Client: The target is a flagellar motor switch protein FliG C-terminal domain-containing protein from a Halobacteriovoraceae bacterium.

Target sequence: MSNESNQNNIFINGRQQIIEMLQYMEEGEKQKLLNNIKLRNASMAKELSEQSFSFKNLFSLSRKSLERIFSKVNPAIIGLALYPLDPKLQRKALMSLDRGLAEEAFHIMKQNLSHKKQETQRAQEKIVQIAIQLSKQNHVSL

Starting antibody Fv, heavy (HC) and light (LC) chains each numbered sequentially: VH: EVQLQESGPSLVKPSQTLSLTCSVTGDSVSRNQWSWIRKFPGNKLEYMGYIRRSGRTSYHPSLKSRISITRDTSKNQYYLQLNSVTTEDTATYYCARIFTGYWGQGTSVTVSS VL: DIVLTQSPATLSVTPGDSVSLSCRASQSVEIVLHWYQQKSHESPRLLIKYISSRLSGIPSRFSGSGSGTDFTLSINSVETEDFGMYFCQQNLFGDYTFGGGTKLEIK

Predicted structure:
């Protein structure tokens, strides 16, 4: 029934399905699955973590990792990225920043940004890409 | 209020090391990020680098091989060292707190034989 | 690296004129674009941060606008104390880049 073309196509779809599953899993379950994969293939676990990383996953990282990521971008971008989040996550992120940086991010975040959805989304995407690049450089663990 | 004051030599010979001090009052050197900026003859501004709260530094790529920014938290000061200076390093040097409008008054440095 | 290009290099005006100073970025800096003034024998003074947010104490005749790559500092009815150098500056990724400056001088 299957041939090499069908098996290759099924294999590619299966990897993409795993990435999508990881993106929508609860954080605890995601980490358990990635840890299991890491025991068998650390390189694959790292790649899947990077390919499935989203902005919400940022808040499960260590404070050291958050500081490294946030240090790579202007705090105004952090403020834009935090705007659409609920207040608990906003406070958690701001508490991870140096006082001066937190004040600057907060100033931006408290503006009325309801008409700036593309800008807040781009800010989140920039921070996600920084996190992924730092993981590729082995400076943070996602 | 935050105040920054540069100090150091006004004349340095080529190939020597330029050493400058920034004295900070009204804020703690250990609690914020602090930078050095210079202004060349002809009014061009150049960002040189900064030291973060953690003590880690970031430098302009063109200066990375010869610049060092350090601090002494007990004196509430941070420092610039620029090695192997040439006449092209003649400029007014400023210390400044990153992401704010707090700048020192500037100190003029001439590199000449 | 992100390059900021300011134009014109020199702008000669009479007090009372209204002027616009241009800053163009080689790639988007989002909202992370600031304007400084430097008068003779003074330190740079931050006028406007994040495109349009005037600092406390800055006269309302100064305003900033633009987005992404094209930015403008406007001075409505230039006063004699406004003559000097104007620089734009960005630090989107933590690296500071200054424009080459525009000299505002009396005609």
């Amino acid at each position: 029934m299957s041939n090499e073309s069908n098996q290759n196509n099924i294999f590619i779809n299966g990897r993409q399905q795993i990435i999508e599953m990881l993106q929508y899993m609860e954080e605890g379950e995601k980490q358990k699955l990635l840890n299991n994969i890491k025991l068998r293939n650390a390189s694959m676990a790292k790649e899947l973590s990077e390919q499935s990383f989203s902005f919400k996953n940022l808040f499960s990282l260590s404070r050291k990792s958050l500081e490294r990521i946030f240090s790579k971008v202007n705090p105004a971008i952090i403020g834009l990225a935090l705007y659409p989040l609920d207040p608990k996550l906003q406070r958690k992120a701001l508490m991870s920043l140096d006082r001066g940086l937190a004040e600057e991010a907060f100033h931006i975040m408290k503006q009325n940004l309801s008409h700036k959805k593309q800008e807040t989304q781009r800010a989140q995407e920039k921070i996600v890409q920084i996190a992924i690049q730092l993981s590729k450089q082995n400076h943070v663990s996602l | 209020e935050v105040q920054l004051q540069e100090s150091g030599p006004s004349l340095v010979k080529p190939s020597q090391t330029l050493s400058l001090t920034c004295s900070v009052t009204g804020d703690s050197v250990s609690r914020n990020q602090w930078s050095w900026i210079r202004k060349f003859p002809g009014n061009k501004l150049e960002y040189m680098g900064y030291i973060r709260r953690s003590g880690r530094t970031s430098y302009h790529p063109s200066l990375k091989s010869r610049i060092s920014i350090t601090r002494d938290t007990s004196k509430n000061q941070y420092y610039l060292q620029l090695n192997s200076v040439t006449t092209e390093d003649t400029a007014t040097y400023y210390c400044a707190r990153i992401f704010t409008g707090y700048w020192g008054q500037g100190t003029s440095v001439t590199v000449s034989s | 690296d992100i390059v900021l290009t300011q134009s014109p290099a020199t702008l000669s005006v009479t007090p009372g004129d209204s002027v616009s100073l241009s800053c163009r970025a080689s790639q988007s800096v989002e909202i992370v674009l600031h304007w400084y003034q430097q008068k003779s024998h003074e330190s740079p003074r931050l006028l406007i941060k994040y495109i349009s947010s005037r600092l406390s104490g800055i006269p309302s005749r100064f305003s900033g606008s633009g987005s992404g790559t094209d930015f403008t500092l406007s001075i409505n009815s230039v006063e004699t104390e406004d003559f000097g150098m104007y620089f734009c500056q960005q630090n989107l990724f933590g690296d500071y880049t200054f424009g080459g400056g525009t000299k505002l001088e009396i005609k």

All structures and binding effects here are computed rather than measured. What happens with HC R52Y and LC V32Q?

Consultant: Predicted affinity falls sharply. Originally, LC Val32 rests against target Asn74 and Ile77, while HC Arg52 grazes target Ser71. A longer, polar glutamine may fit poorly in valine's place, but the variant has no reliable pose to confirm that.

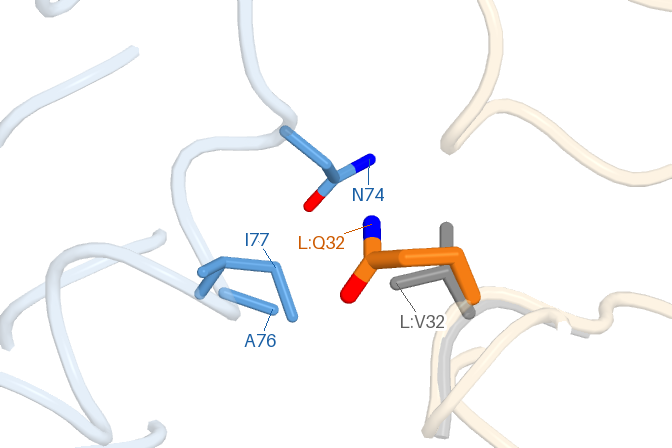
LC V32Q, overlaid on the earlier pose, with the old side chain gray, the new orange, and target Asn74, Ala76 and Ile77 blue. Here and below, any dashes link polar atoms that lie close in one sampled model; the text follows the consensus of the predictions, so the two can differ.

Client: How about HC D27Q with LC L92S?

Consultant: This variant comes out behind in the prediction. Neutral HC Gln27 loses aspartate's salt bridge to target Arg99. LC Ser92 keeps the backbone hydrogen bond to target Asn74 but gives up leucine's packing against Ile77, which LC Phe93 now touches. The bridge from LC Lys49 to target Glu104 also disappears.

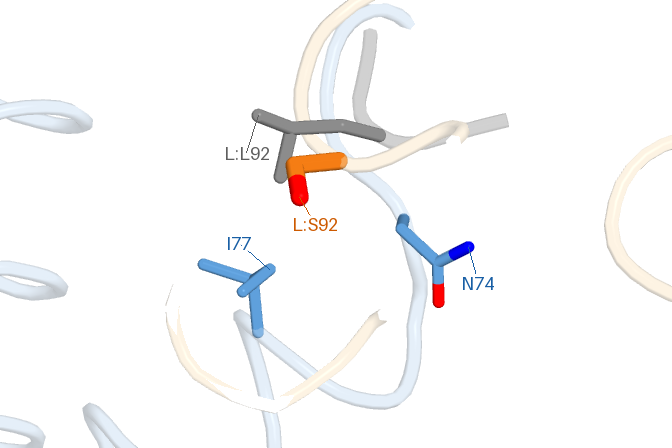
LC L92S beside target Asn74 and Ile77.

Client: And HC F99N with LC Y50R?

Consultant: The modelled interaction gets much weaker, with no dependable pose. HC Phe99 normally covers target Pro75 and Leu101. LC Tyr50 hydrogen-bonds to target Asn74 and Glu104 while lying against Ala76 and Ile108. Removing both rings probably leaves those nonpolar surfaces poorly matched.

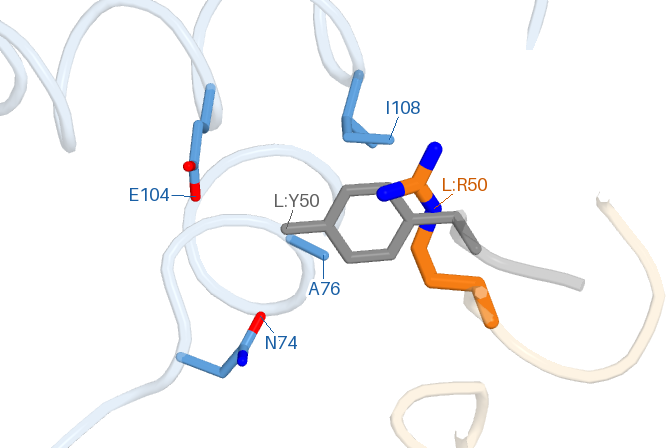
LC Y50R with target Asn74, Ala76, Glu104 and Ile108.

Client: What do HC R53H and LC G94Y do?

Consultant: Predicted affinity falls. HC Arg53 forms a salt bridge with target Asp98, which a mostly neutral histidine is unlikely to keep. Tyrosine adds bulk where LC Gly94 only brushes target Lys72. The variant's placement is uncertain, so either could be responsible.

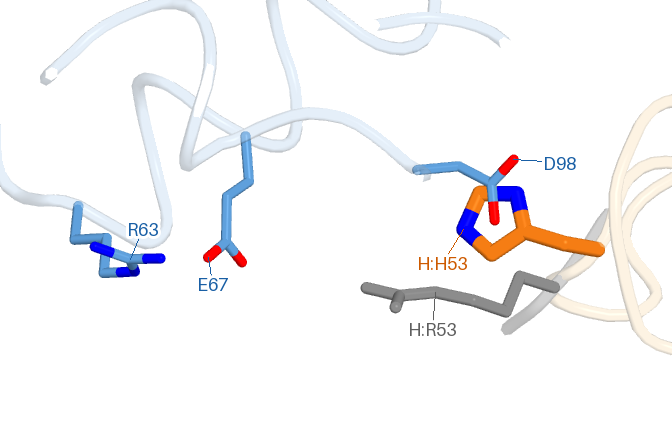
HC R53H near target Arg63, Glu67 and Asp98.

Client: What about HC R56Y and LC E30D?

Consultant: The pair comes out ahead in the prediction and becomes the running best. HC Arg56 sits near target Arg68, so neutral tyrosine, which just reaches target Lys72, may relieve repulsion. The shorter LC Asp30 retains glutamate's salt bridges to target Arg122 and Lys126 and its contact with Ile77. Neither mutation can be credited alone.

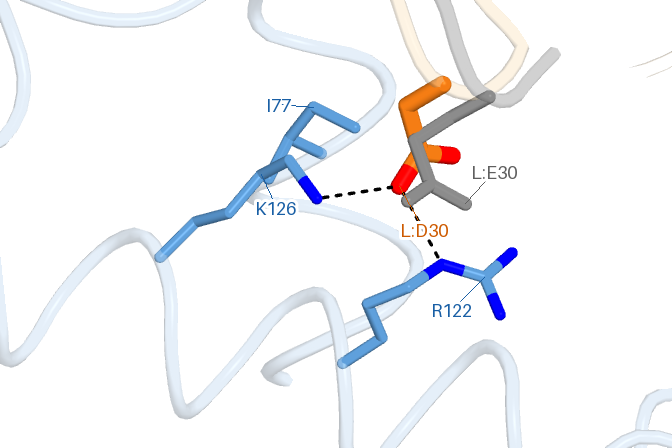
LC E30D with target Ile77, Arg122 and Lys126.

Client: From there, how do LC L92A and LC F93Y fare?

Consultant: This is expected to be a weaker binder. LC Ala92 preserves the backbone bond to target Asn74 but loses leucine's contacts with Ile77 and Lys126. The ring at LC 93 keeps target Ile130 and trades Val73 for Ile77 and Lys126, while LC Asp30 loses its bridge to that lysine. As with serine, shortening the leucine may sacrifice useful packing.

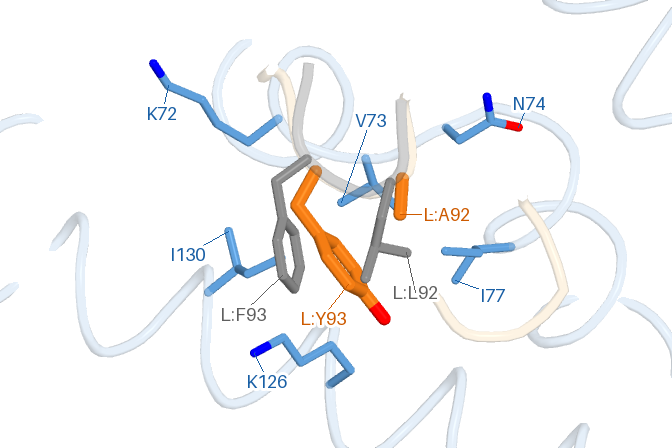
LC L92A and F93Y among target Lys72, Val73, Asn74, Ile77, Lys126 and Ile130.

Client: And HC R31P together with LC Y50R?

Consultant: Predicted affinity drops steeply. HC Pro31 replaces a like-charge encounter with target Arg99 with packing and a backbone hydrogen bond, and LC Arg50 forms a salt bridge to target Glu104. However, tyrosine's contacts with target Asn74 and Ala76 vanish, LC Ile31 leaves target Leu80, and LC Phe93 leaves target Val73. Those losses seem to outweigh several new HC contacts.

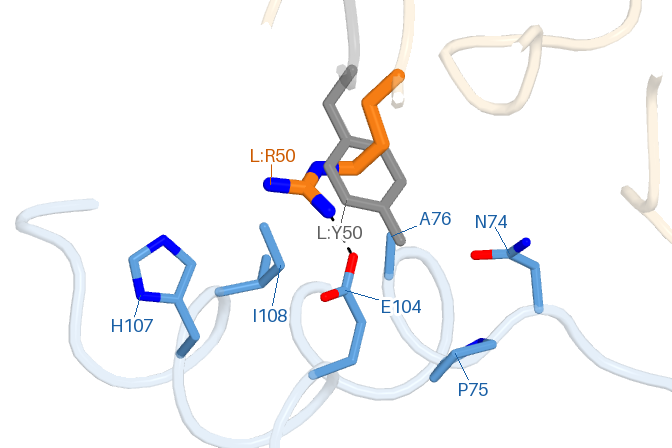
LC Y50R amid target Asn74, Pro75, Ala76, Glu104, His107 and Ile108.

Client: What comes of HC Y50G and LC N91Y?

Consultant: The variant lands far behind in the prediction and cannot be placed reliably. LC Asn91 hydrogen-bonds to target Asn74, where a bulky ring may not fit. HC Tyr50 scarcely meets target Ser71, though glycine there could undermine the antibody's own packing.

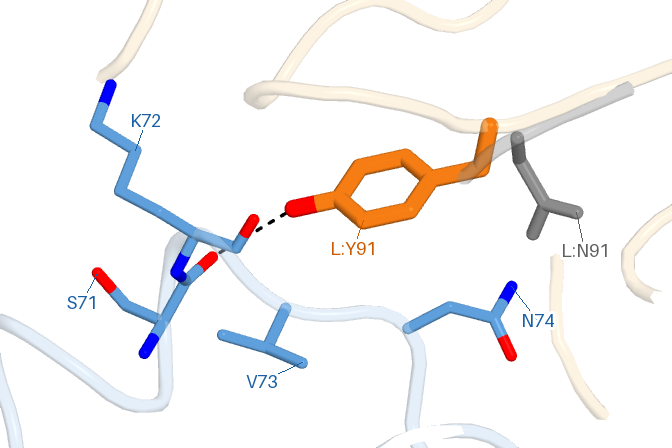
LC N91Y beside target Ser71, Lys72, Val73 and Asn74.

Client: How about HC R52N and LC V32A?

Consultant: The modelled interaction weakens greatly. In the running best, HC Arg52 hydrogen-bonds to the backbone of target Ser71, and LC Val32 sits against target Asn74 and Ile77. The smaller replacements may fall short of these partners, though no trustworthy pose shows it.

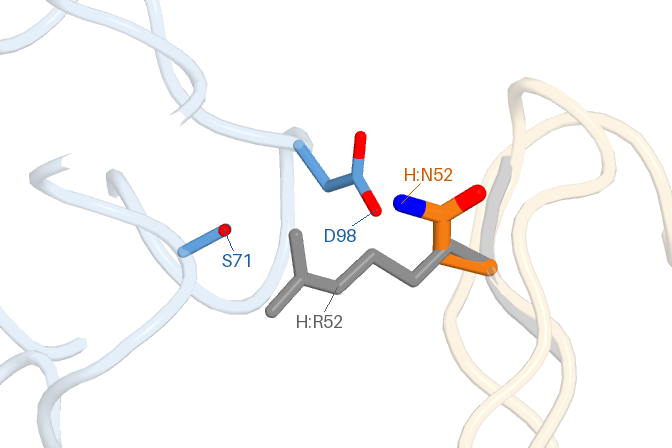
HC R52N, overlaid on the earlier pose, with target Ser71 and Asp98.

Client: What if HC Q33N accompanies HC R52Y?

Consultant: A much weaker binder is expected. The antibody shifts: HC Tyr52 meets target Glu20 instead of Ser71, and HC 33 swaps a faint contact with target Leu101 for faint ones with Glu20 and Tyr24. Hydrogen bonds from HC Asn32 to target Gly100 and HC Arg53 to target Asp98 are lost, suggesting these loops no longer fit their original site.

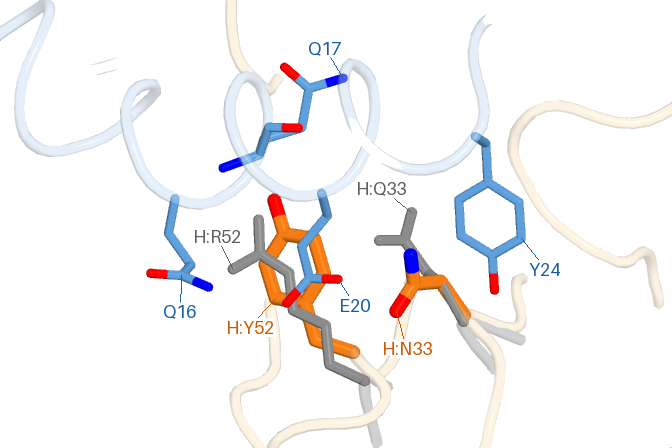
HC Q33N and R52Y, with the old binder overlaid on the new pose, near target Gln16, Gln17, Glu20 and Tyr24.

Client: And LC I31L with LC G94R?

Consultant: Predicted affinity falls a long way, and the pose is unresolved. LC Ile31 contacts target Leu80, a fit that leucine's different branching might disturb. Arginine at LC 94 would also bring bulk and positive charge near target Lys72.

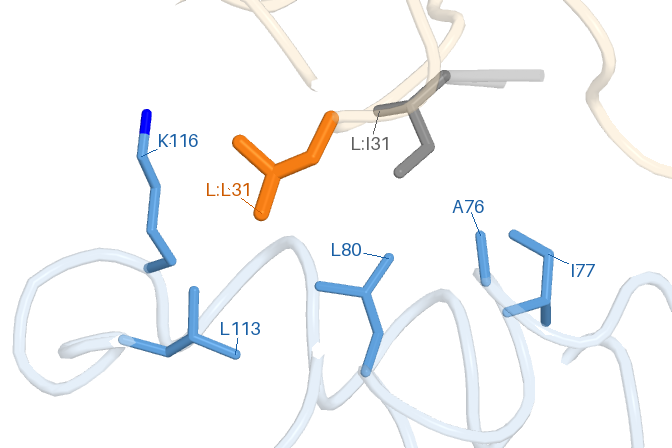
LC I31L with target Ala76, Ile77, Leu80, Leu113 and Lys116.

Client: What do HC R53S and LC G94T do?

Consultant: The modelled interaction gets much stronger, and both mutations join the running best. HC Ser53 stays against target Asp98, with a side-chain hydrogen bond replacing arginine's salt bridge. LC Thr94 packs against target Lys72, which glycine hardly reaches. Compact polar residues may suit both sites better than the larger ones tried, though their contributions cannot be separated.

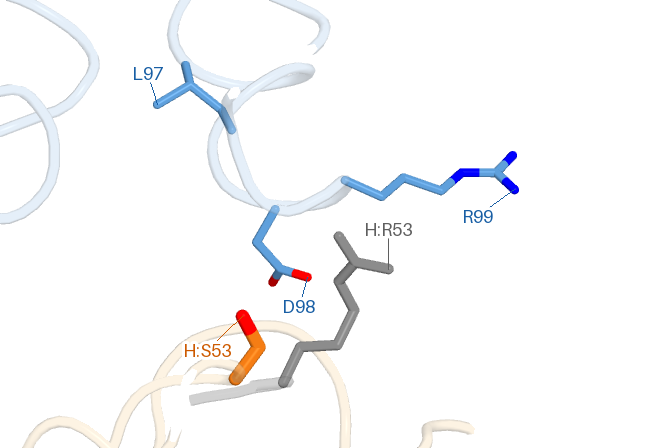
HC R53S beside target Leu97, Asp98 and Arg99.

Client: On that background, what about HC R52H and LC F93Q?

Consultant: They come out far behind in the prediction. HC His52 still touches target Ser71 and Leu101 but lacks arginine's hydrogen bond. LC Gln93 abandons phenylalanine's packing against target Val73 and Ile130 and only skims Lys126. The pose shifts too, breaking the bond from HC Ser53 to target Asp98 and placing LC Asp30 near the like-charged target Glu119.

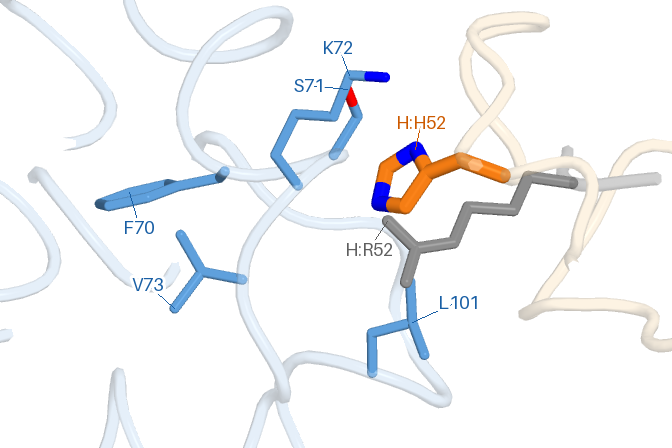
HC R52H with target Phe70, Ser71, Lys72, Val73 and Leu101.

Client: And HC R52L with HC S58A?

Consultant: Predicted affinity is about unchanged, so the running best stays. HC Leu52 keeps contact with target Ser71 but loses the hydrogen bond and the Leu101 contact, while HC Phe99 gains packing against target Glu104. Neither residue at HC 58 steadily touches the target. Arginine's charge and hydrogen bond therefore seem dispensable here.

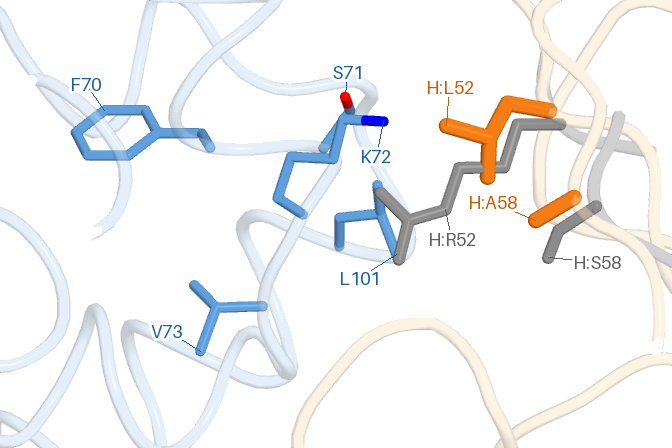
HC R52L and S58A with target Phe70, Ser71, Lys72, Val73 and Leu101.

Client: How do LC K49M and LC N91S fare?

Consultant: The variant is expected to bind far more weakly, and its placement is unclear. Methionine cannot reproduce the salt bridge from framework residue LC Lys49 to target Glu104, and serine may be too short to match the hydrogen bonding of LC Asn91 to target Asn74.

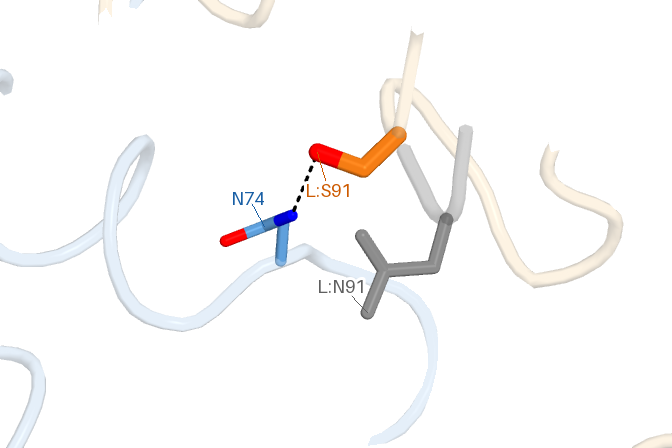
LC N91S beside target Asn74.

Client: Which design leads overall?

Consultant: The one carrying HC R53S, HC R56Y, LC E30D and LC G94T, far ahead of the start in the prediction: VH: EVQLQESGPSLVKPSQTLSLTCSVTGDSVSRNQWSWIRKFPGNKLEYMGYIRSSGYTSYHPSLKSRISITRDTSKNQYYLQLNSVTTEDTATYYCARIFTGYWGQGTSVTVSS VL: DIVLTQSPATLSVTPGDSVSLSCRASQSVDIVLHWYQQKSHESPRLLIKYISSRLSGIPSRFSGSGSGTDFTLSINSVETEDFGMYFCQQNLFTDYTFGGGTKLEIK

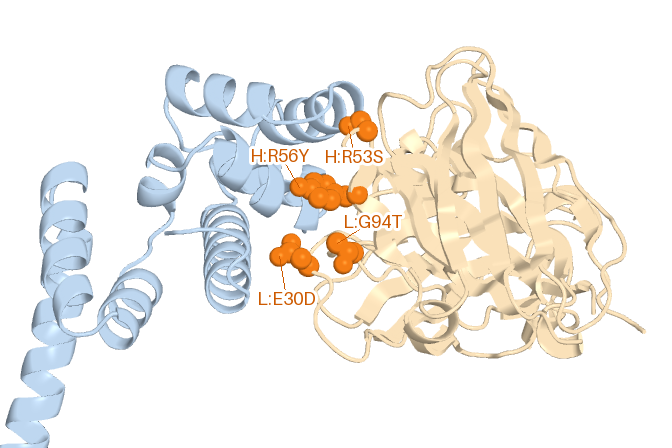
The final complex, with the target pale blue, the binder pale orange and side chains differing from the start as orange spheres.

Client: So what does this target want from a binder?

Consultant: The predictions favor hydrogen bonds to target Asn74 from LC Tyr50, Asn91 and the Leu92 backbone, surrounded by nonpolar packing: LC Val32 and Leu92 on target Ile77, LC Ile31 on target Leu80, LC Phe93 on target Val73 and Ile130, and HC Phe99 on target Pro75 and Leu101.

They also favor matched charges: an acid at LC 30 for target Arg122 and Lys126, lysine at LC 49 for target Glu104, and a neutral residue at HC 56. Small hydroxyl side chains appear to suit HC 53 and LC 94, while HC 52 accepts arginine or leucine.

They disfavor removing the interface's aromatic rings, shortening LC Leu92, replacing LC Asn91 or crowding LC 94. Since every mutation comes paired with another, each single-position preference remains an inference.